The target is a cyanovirin-N domain-containing protein from Ceratopteris richardii: MASISKAAFYILIISMVNLSTHANAECLFVGGNFSHSCRNIRLLPDRMHLEATCGTPPNTSQLYLNEKVANGNSVLRCKQCFGFMHLIEKKCEFSQSCSDIQLHGTVLSATCINNNHQPVRSSVDLDDCVMNNRGFLDWVC

The starting design is a 72-residue minibinder: QSLAEQLDDSDFENIFRAIKEKGNLSPEQAVDKFGEILQYIARHNLGGISAREASRIYRKFRRWYRRYKASQ

In silico complex, binder last:
Amino acid sequence: MASISKAAFYILIISMVNLSTHANAECLFVGGNFSHSCRNIRLLPDRMHLEATCGTPPNTSQLYLNEKVANGNSVLRCKQCFGFMHLIEKKCEFSQSCSDIQLHGTVLSATCINNNHQPVRSSVDLDDCVMNNRGFLDWVC
Amino acid sequence: QSLAEQLDDSDFENIFRAIKEKGNLSPEQAVDKFGEILQYIARHNLGGISAREASRIYRKFRRWYRRYKASQ
């Protein structure tokens, strides 16, 4: 896909500095490293919620993995999912096509169905995707 | 060459300073503002910039910013 020149990009960015851009759900990955300031990291019995105790004073919070964990042709990844034409934010819902969901340390693993309907084991390190946002687990995106 | 590959440290410094000055923002606010603008651009496909490309640009910018802060 063709994109604009560096000069046009600069002009586009600067023209938008004082416009209200409304905070958006697009995910930009910058590494979350929640394990560096959280402890008691576990997957809840429903296999859908990550739980950890973060910060000082300690606060225990949960994060719903179906919000941002996706199965892309049997490859687990963290992303923002969208409906029609990127107009509607939606949950990624990896659990609809993945089973045997496990967490070892910060690494989430599951058996996920690929485009050929074959089960394939995959994993994603949630330290790349999840941060401690002032005592609360949150997506970096 | 993608836009993310074309942008270098001098480009990021120019963008950072311009956002900070035009928006009358602190350094950290300017970093966050750039991210917000990139998210808006990607959501609306402005300039042909995809979400993947915007993420690569922002990740590269954040790496530059960490070096910039360390040099102060």

The starting site is a hydrophobic target helix presenting Phe9, Tyr10, Leu12, Ile13, Ile14, Met16 and Val17, with Lys6 near one end. The binder covers it mainly with its first two helices and adjoining loops. All structures and binding effects here come from computation, not experiment. Each mutant carries replacements in the binder and is compared with the working design, the best so far, which is initially the starting design.

If the A18V, Y40F mutant were made, would it lose grip on the target? Yes, its grip is predicted to loosen. In the working design, Ala18 in helix 1 rests against the target's Tyr10 and Ile14, and Tyr40 in helix 2 against Met16. Branched valine might crowd the first spot, and phenylalanine lacks tyrosine's hydroxyl, but the mutant has no reliable pose to test either idea.

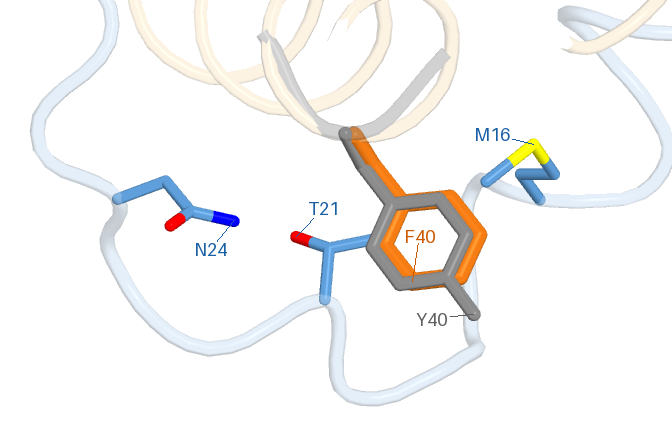
Y40F overlaid on the earlier pose near target Met16, Thr21 and Asn24, with the old side chain gray, the new one orange and target residues blue. Dashes in these pictures mark polar contacts in a single prediction; some don't hold up in repeat predictions, and the text doesn't count them.

Does the K22R, E36K, L46A, R59V mutant outperform the working design at binding? No, it is predicted to underperform. The binder's Lys22 lies against the target's Ile14 and Val17, while the other replaced residues make little or no contact. The mutant cannot be placed with confidence, so the cause stays open.

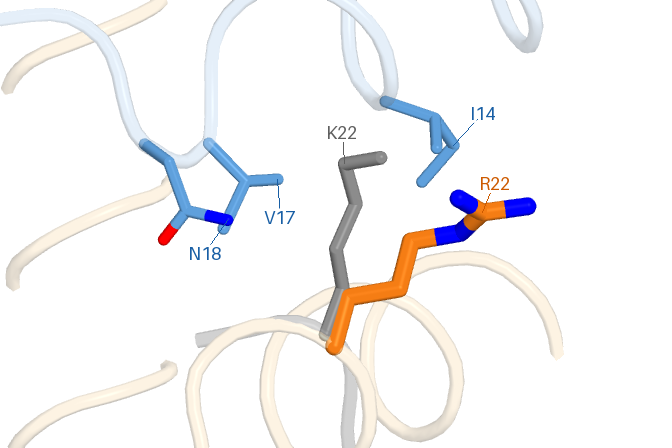
K22R overlaid on the earlier pose near target Ile14, Val17 and Asn18.

Is G47L with G48K bad news for binding? No, the prediction is neutral, and the working design stays. The binder's loop residue Gly47 forms a backbone hydrogen bond with the target's Ile4. In a shifted pose, Leu47 instead packs against Ile4 and Leu12, and Lys48 finds no lasting partner. The binder's Leu46 gains Leu12 while its Ile49 loses Ile4, so gains and losses may cancel.

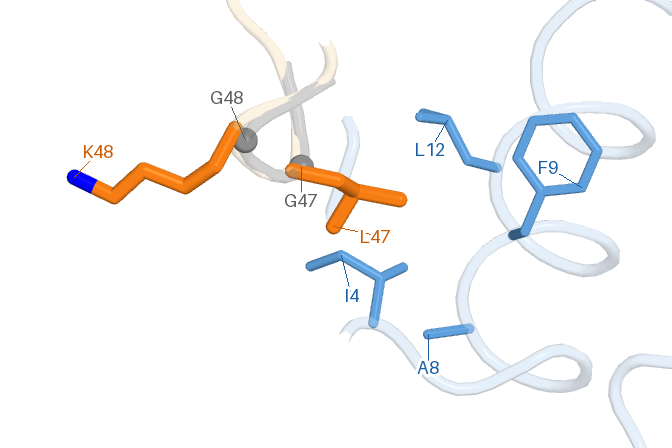
G47L and G48K near target Ile4, Phe9 and Leu12, with the old binder overlaid on the new pose.

Are L3F, L7M, K33H and A54Q worth making together? Probably not; binding is predicted to fall. The binder's Leu3 and Leu7, ahead of helix 1, both cover the target's Lys6 and Phe9, whereas Lys33 and Ala54 contribute little contact. Reshaping both leucines may spoil that fit, though no dependable pose emerges to show it.

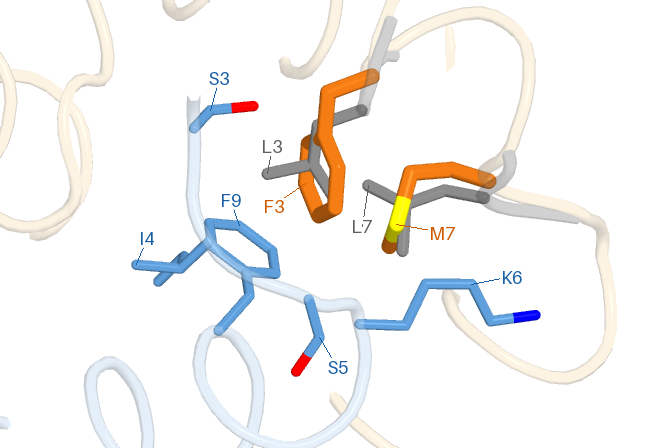
L3F and L7M overlaid on the earlier pose near target Ile4, Lys6 and Phe9.

Should the G35M, R43T mutant be considered a downgrade? No, it is essentially a lateral move in predicted binding, and is not kept. In helix 2, neither Gly35 nor its methionine replacement holds the target, and threonine gives up only Arg43's faint contact with the target's Glu26 and Glu89.

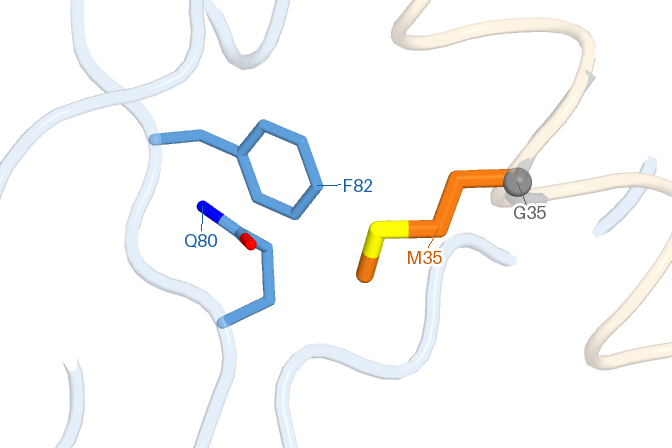
G35M near target Gln80 and Phe82, with the old binder overlaid on the new pose.

Would the K22S, Q39A, Y40Q, R59V mutant lose grip on the target? Yes, a looser grip is expected. Serine is much shorter than the binder's Lys22, which reaches the target's Ile14 and Val17, and glutamine lacks the ring that Tyr40 lays on Met16. Lost hydrophobic cover is plausible, but the mutant's pose is too uncertain to confirm it.

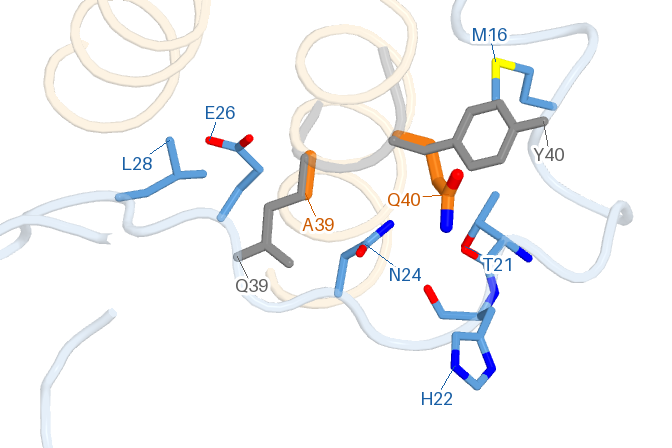
Y40Q and Q39A overlaid on the earlier pose near target Met16, Thr21 and Leu28.

Does the N14D, R59I, R63S, R67Q mutant outperform the working design? Yes, by a large predicted margin, and it becomes the working design. The replaced arginines, all in helix 3, had no stable target contact. Now the pose shifts, and Ile59 packs against the target's Met131 and forms a backbone hydrogen bond with Asn133. Ser63 grazes Asn133 and Arg134, Gln67 has no steady partner, and Asp14 only brushes Tyr10, as Asn14 did. Elsewhere, the binder's Asp32 gains a salt bridge with the target's Lys68. Shedding positive charge may let helix 3 approach the patch around Arg134, although no single replacement can be credited.

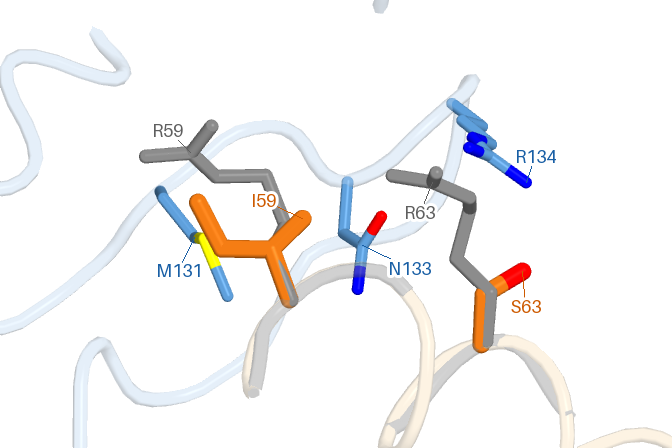
R59I and R63S near target Met131, Asn133 and Arg134, with the old binder overlaid on the new pose.

Is D11F bad news for binding? Yes, predicted binding suffers. Asp11 in helix 1 forms a salt bridge with the target's Lys6. Phenylalanine packs against Lys6, Phe9 and Tyr10 but cannot pair with the charge, and the binder's Leu3 and Gln6 lose Lys6 too. Even beside a hydrophobic surface, the charge pair appears more valuable than an extra ring.

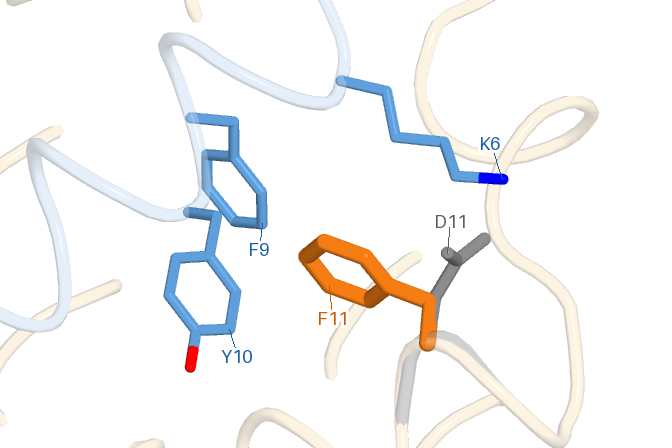
D11F near target Lys6, Phe9 and Tyr10, with the old binder overlaid on the new pose.

Is the combination Q6Y, D11K, E36D, I57V worth making? Probably not; binding is predicted to fall steeply. Lysine puts a positive charge where the binder's Asp11 paired with the target's Lys6, which Gln6 also touches, and valine shortens Ile57, a partner of the target's Phe9. Repulsion is a reasonable suspect, but there is no trustworthy pose and the replacements cannot be separated.

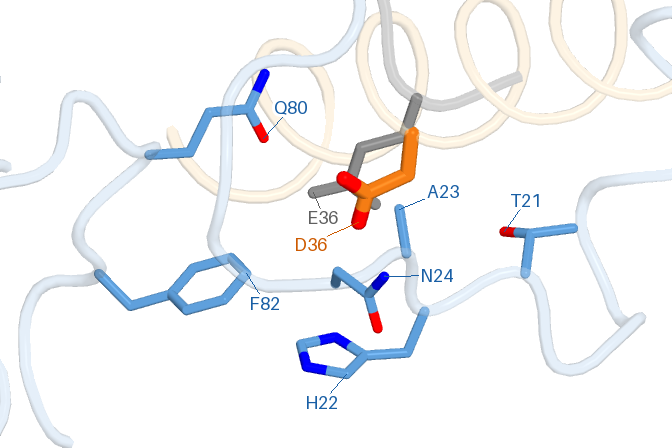
E36D near target Thr21, His22 and Gln80.

Should the A18N, R62K mutant be considered a downgrade? No, it is a predicted upgrade and becomes the working design. The binder's Asn18 keeps alanine's packing against the target's Tyr10 and Ile14 and adds a hydrogen bond to Tyr10. In helix 3, Lys62 preserves arginine's salt bridge with the target's Asp138, while also packing against Met131 and making backbone hydrogen bonds with Asn133 and Trp139. The neighboring Ser63 gains hydrogen bonds to the target's Arg134, though Asp32 loses its salt bridge. Either replacement, or both, could supply the gain.

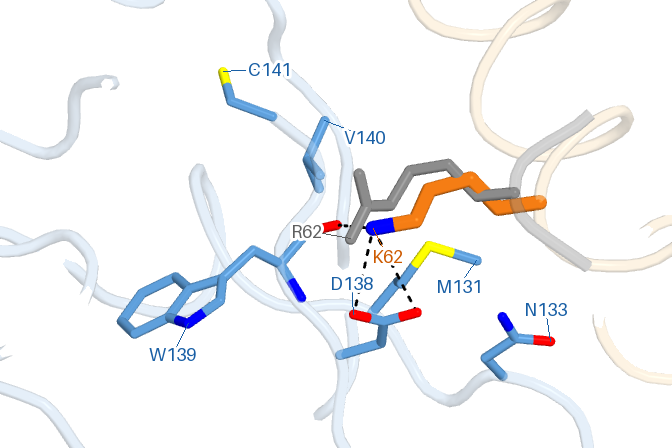
R62K near target Met131, Asn133, Asp138 and Trp139.

Would the Y58W mutant lose grip on the target? No, its grip is predicted to tighten, and it becomes the working design. Tyr58 in helix 3 lies against the target's Phe29, Val140 and Cys141. Tryptophan gives up Cys141 but keeps the others and adds a hydrogen bond to the Val140 backbone. A broad ring carrying an NH donor seems well suited to this hydrophobic spot.

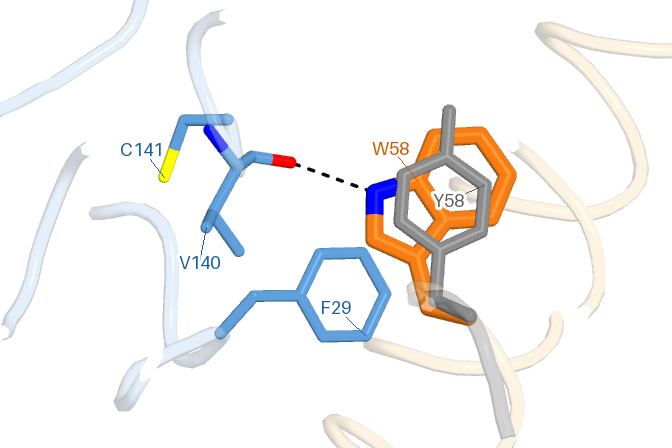
Y58W near target Phe29, Val140 and Cys141.

Does the I15V, E36V, L46W, E53Q mutant outperform the working design? No, it is predicted to underperform badly. Shortening Ile15 in helix 1 retains the target's Tyr10 but loses Phe9. Val36 picks up the target's Phe82, Trp46 packs against Leu12 and Met16, and Gln53 holds nothing. Meanwhile, the binder's Gln39, Trp58 and Lys62 lose packing against Cys27, Val140 and Met131, respectively. The new hydrophobic contacts apparently fail to repay these scattered losses.

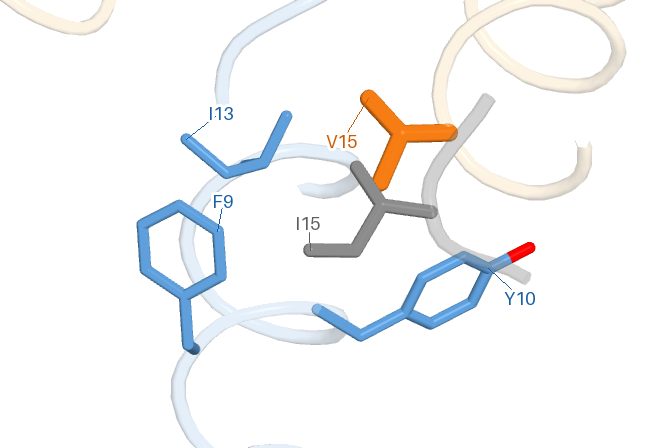
I15V near target Phe9, Tyr10 and Ile13.

Is the set L3A, I37R, E53D, Q67R bad news for binding? Yes, predicted binding suffers greatly. Ile37 in helix 2 sits against the target's Ile13, Met16 and Val17, an unwelcoming place for a charge. The binder's Gln67 by now hydrogen-bonds to the target's Arg134, which arginine could repel, and alanine trims Leu3's cover of Phe9. Without a credible pose, these remain inferences.

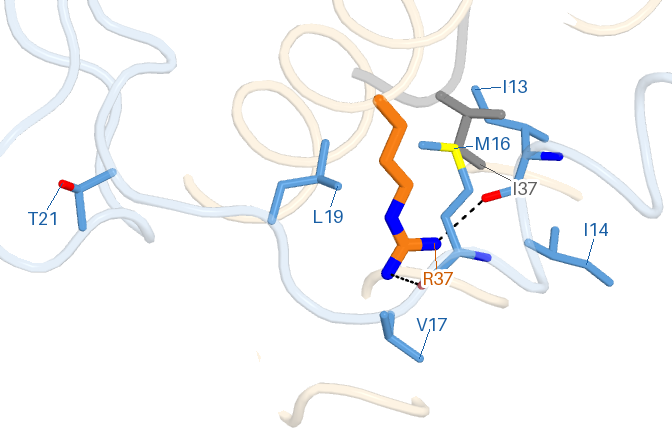
I37R near target Ile13, Met16 and Val17.

Are I57V and W58Y worth making together? Probably not; a fall in binding is predicted. In helix 3, Val57 scarcely reaches the target's Phe9, which isoleucine packed against. Tyr58 regains the target's Cys141 but loses the hydrogen bond to Val140. This agrees with the earlier preference for tryptophan, leaving the valine's own cost unknown.

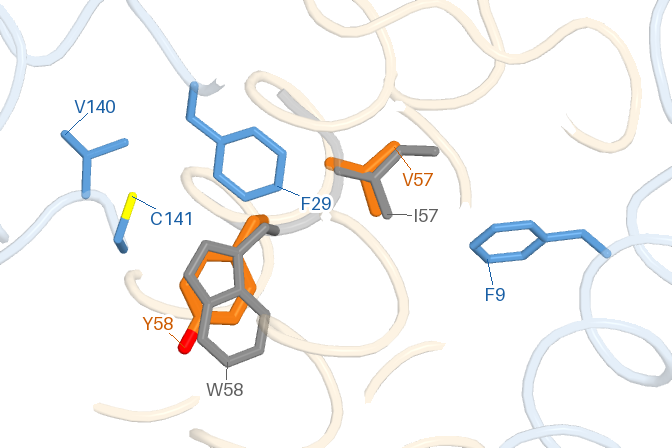
W58Y and I57V near target Phe9, Phe29, Val140 and Cys141.

Should the D11T, G48L mutant be considered a downgrade? Yes, a large one in predicted binding. Threonine cannot reproduce the salt bridge from the binder's Asp11 to the target's Lys6, and leucine may restrict the loop where Gly48 skims the target's Ser3. The pose is unresolved, but the result fits the other losses seen on replacing Asp11.

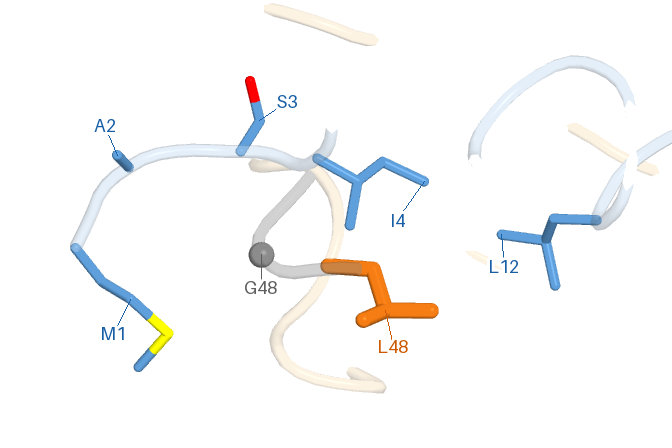
G48L overlaid on the earlier pose near target Ser3, Ile4 and Leu12.

Would the Q39N, W58Y, I59M, Q67R mutant lose grip on the target? Yes, its predicted grip loosens sharply. Gln39 in helix 2 packs against the target's Cys27 and Phe29 and hydrogen-bonds to the Leu28 backbone, which shorter asparagine might not reach. The other replacements alter helix 3 where it meets the target's Val140, Met131 and Arg134. No convincing pose is found to apportion the loss.

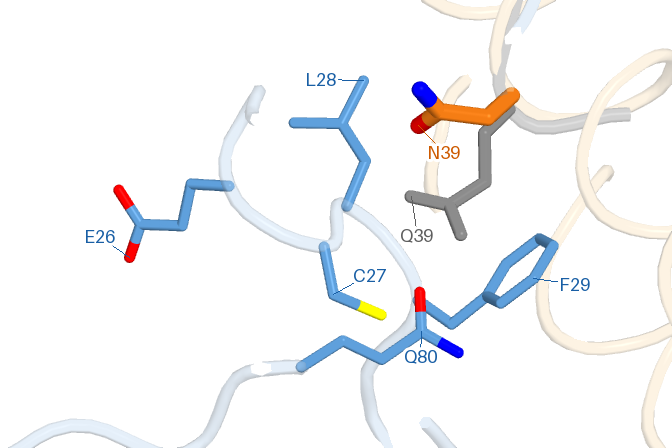
Q39N overlaid on the earlier pose near target Cys27, Leu28 and Phe29.

The best design overall carries N14D, A18N, Y58W, R59I, R62K, R63S and R67Q, and is predicted to bind far better than the start, with a confidently modelled interface: QSLAEQLDDSDFEDIFRNIKEKGNLSPEQAVDKFGEILQYIARHNLGGISAREASRIWIKFKSWYRQYKASQ

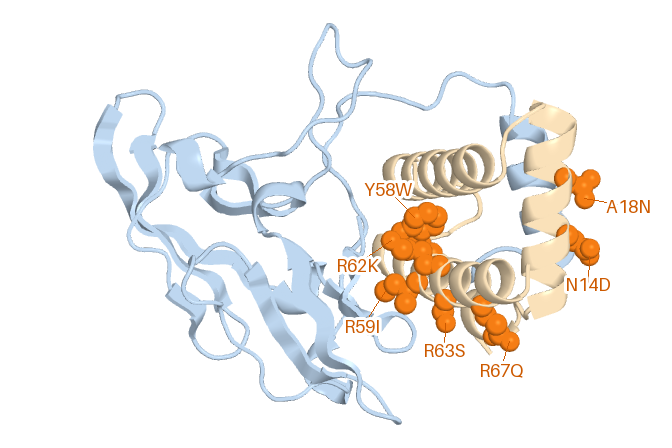
The final complex, with the target pale blue, the binder pale orange and side chains that differ from the start shown as orange spheres.

The predictions favor a binder that covers two areas of this target. On the target helix, Phe9 through Val17 call for nonpolar partners, supplied by the binder's Leu3, Leu7, Ile15, Ile19, Phe34, Ile37, Leu38, Ile41, Ile49 and Ile57. At the edges of this surface, the models favor acidic Asp11 facing the target's Lys6 and accommodate a small hydrogen-bonding Asn18 beside Tyr10.

The second area spans the target's Cys27 to Val30 and Met131 to Val140. Here the favored binder offers an aromatic hydrogen-bond donor at 58, a hydrophobic side chain at 59, lysine at 62 for the target's Asp138, and neutral polar residues at 63 and 67 for Arg134. The binder's Gln39 and Arg66 add hydrogen bonds to the target backbone.

Only the preferences for Asp11 over phenylalanine and Trp58 over tyrosine rest on single replacements. More tentatively, the predictions argue against positive charge at binder positions 11 and 67, a charge buried at 37, and shortening the side chains that cover the target's Phe9.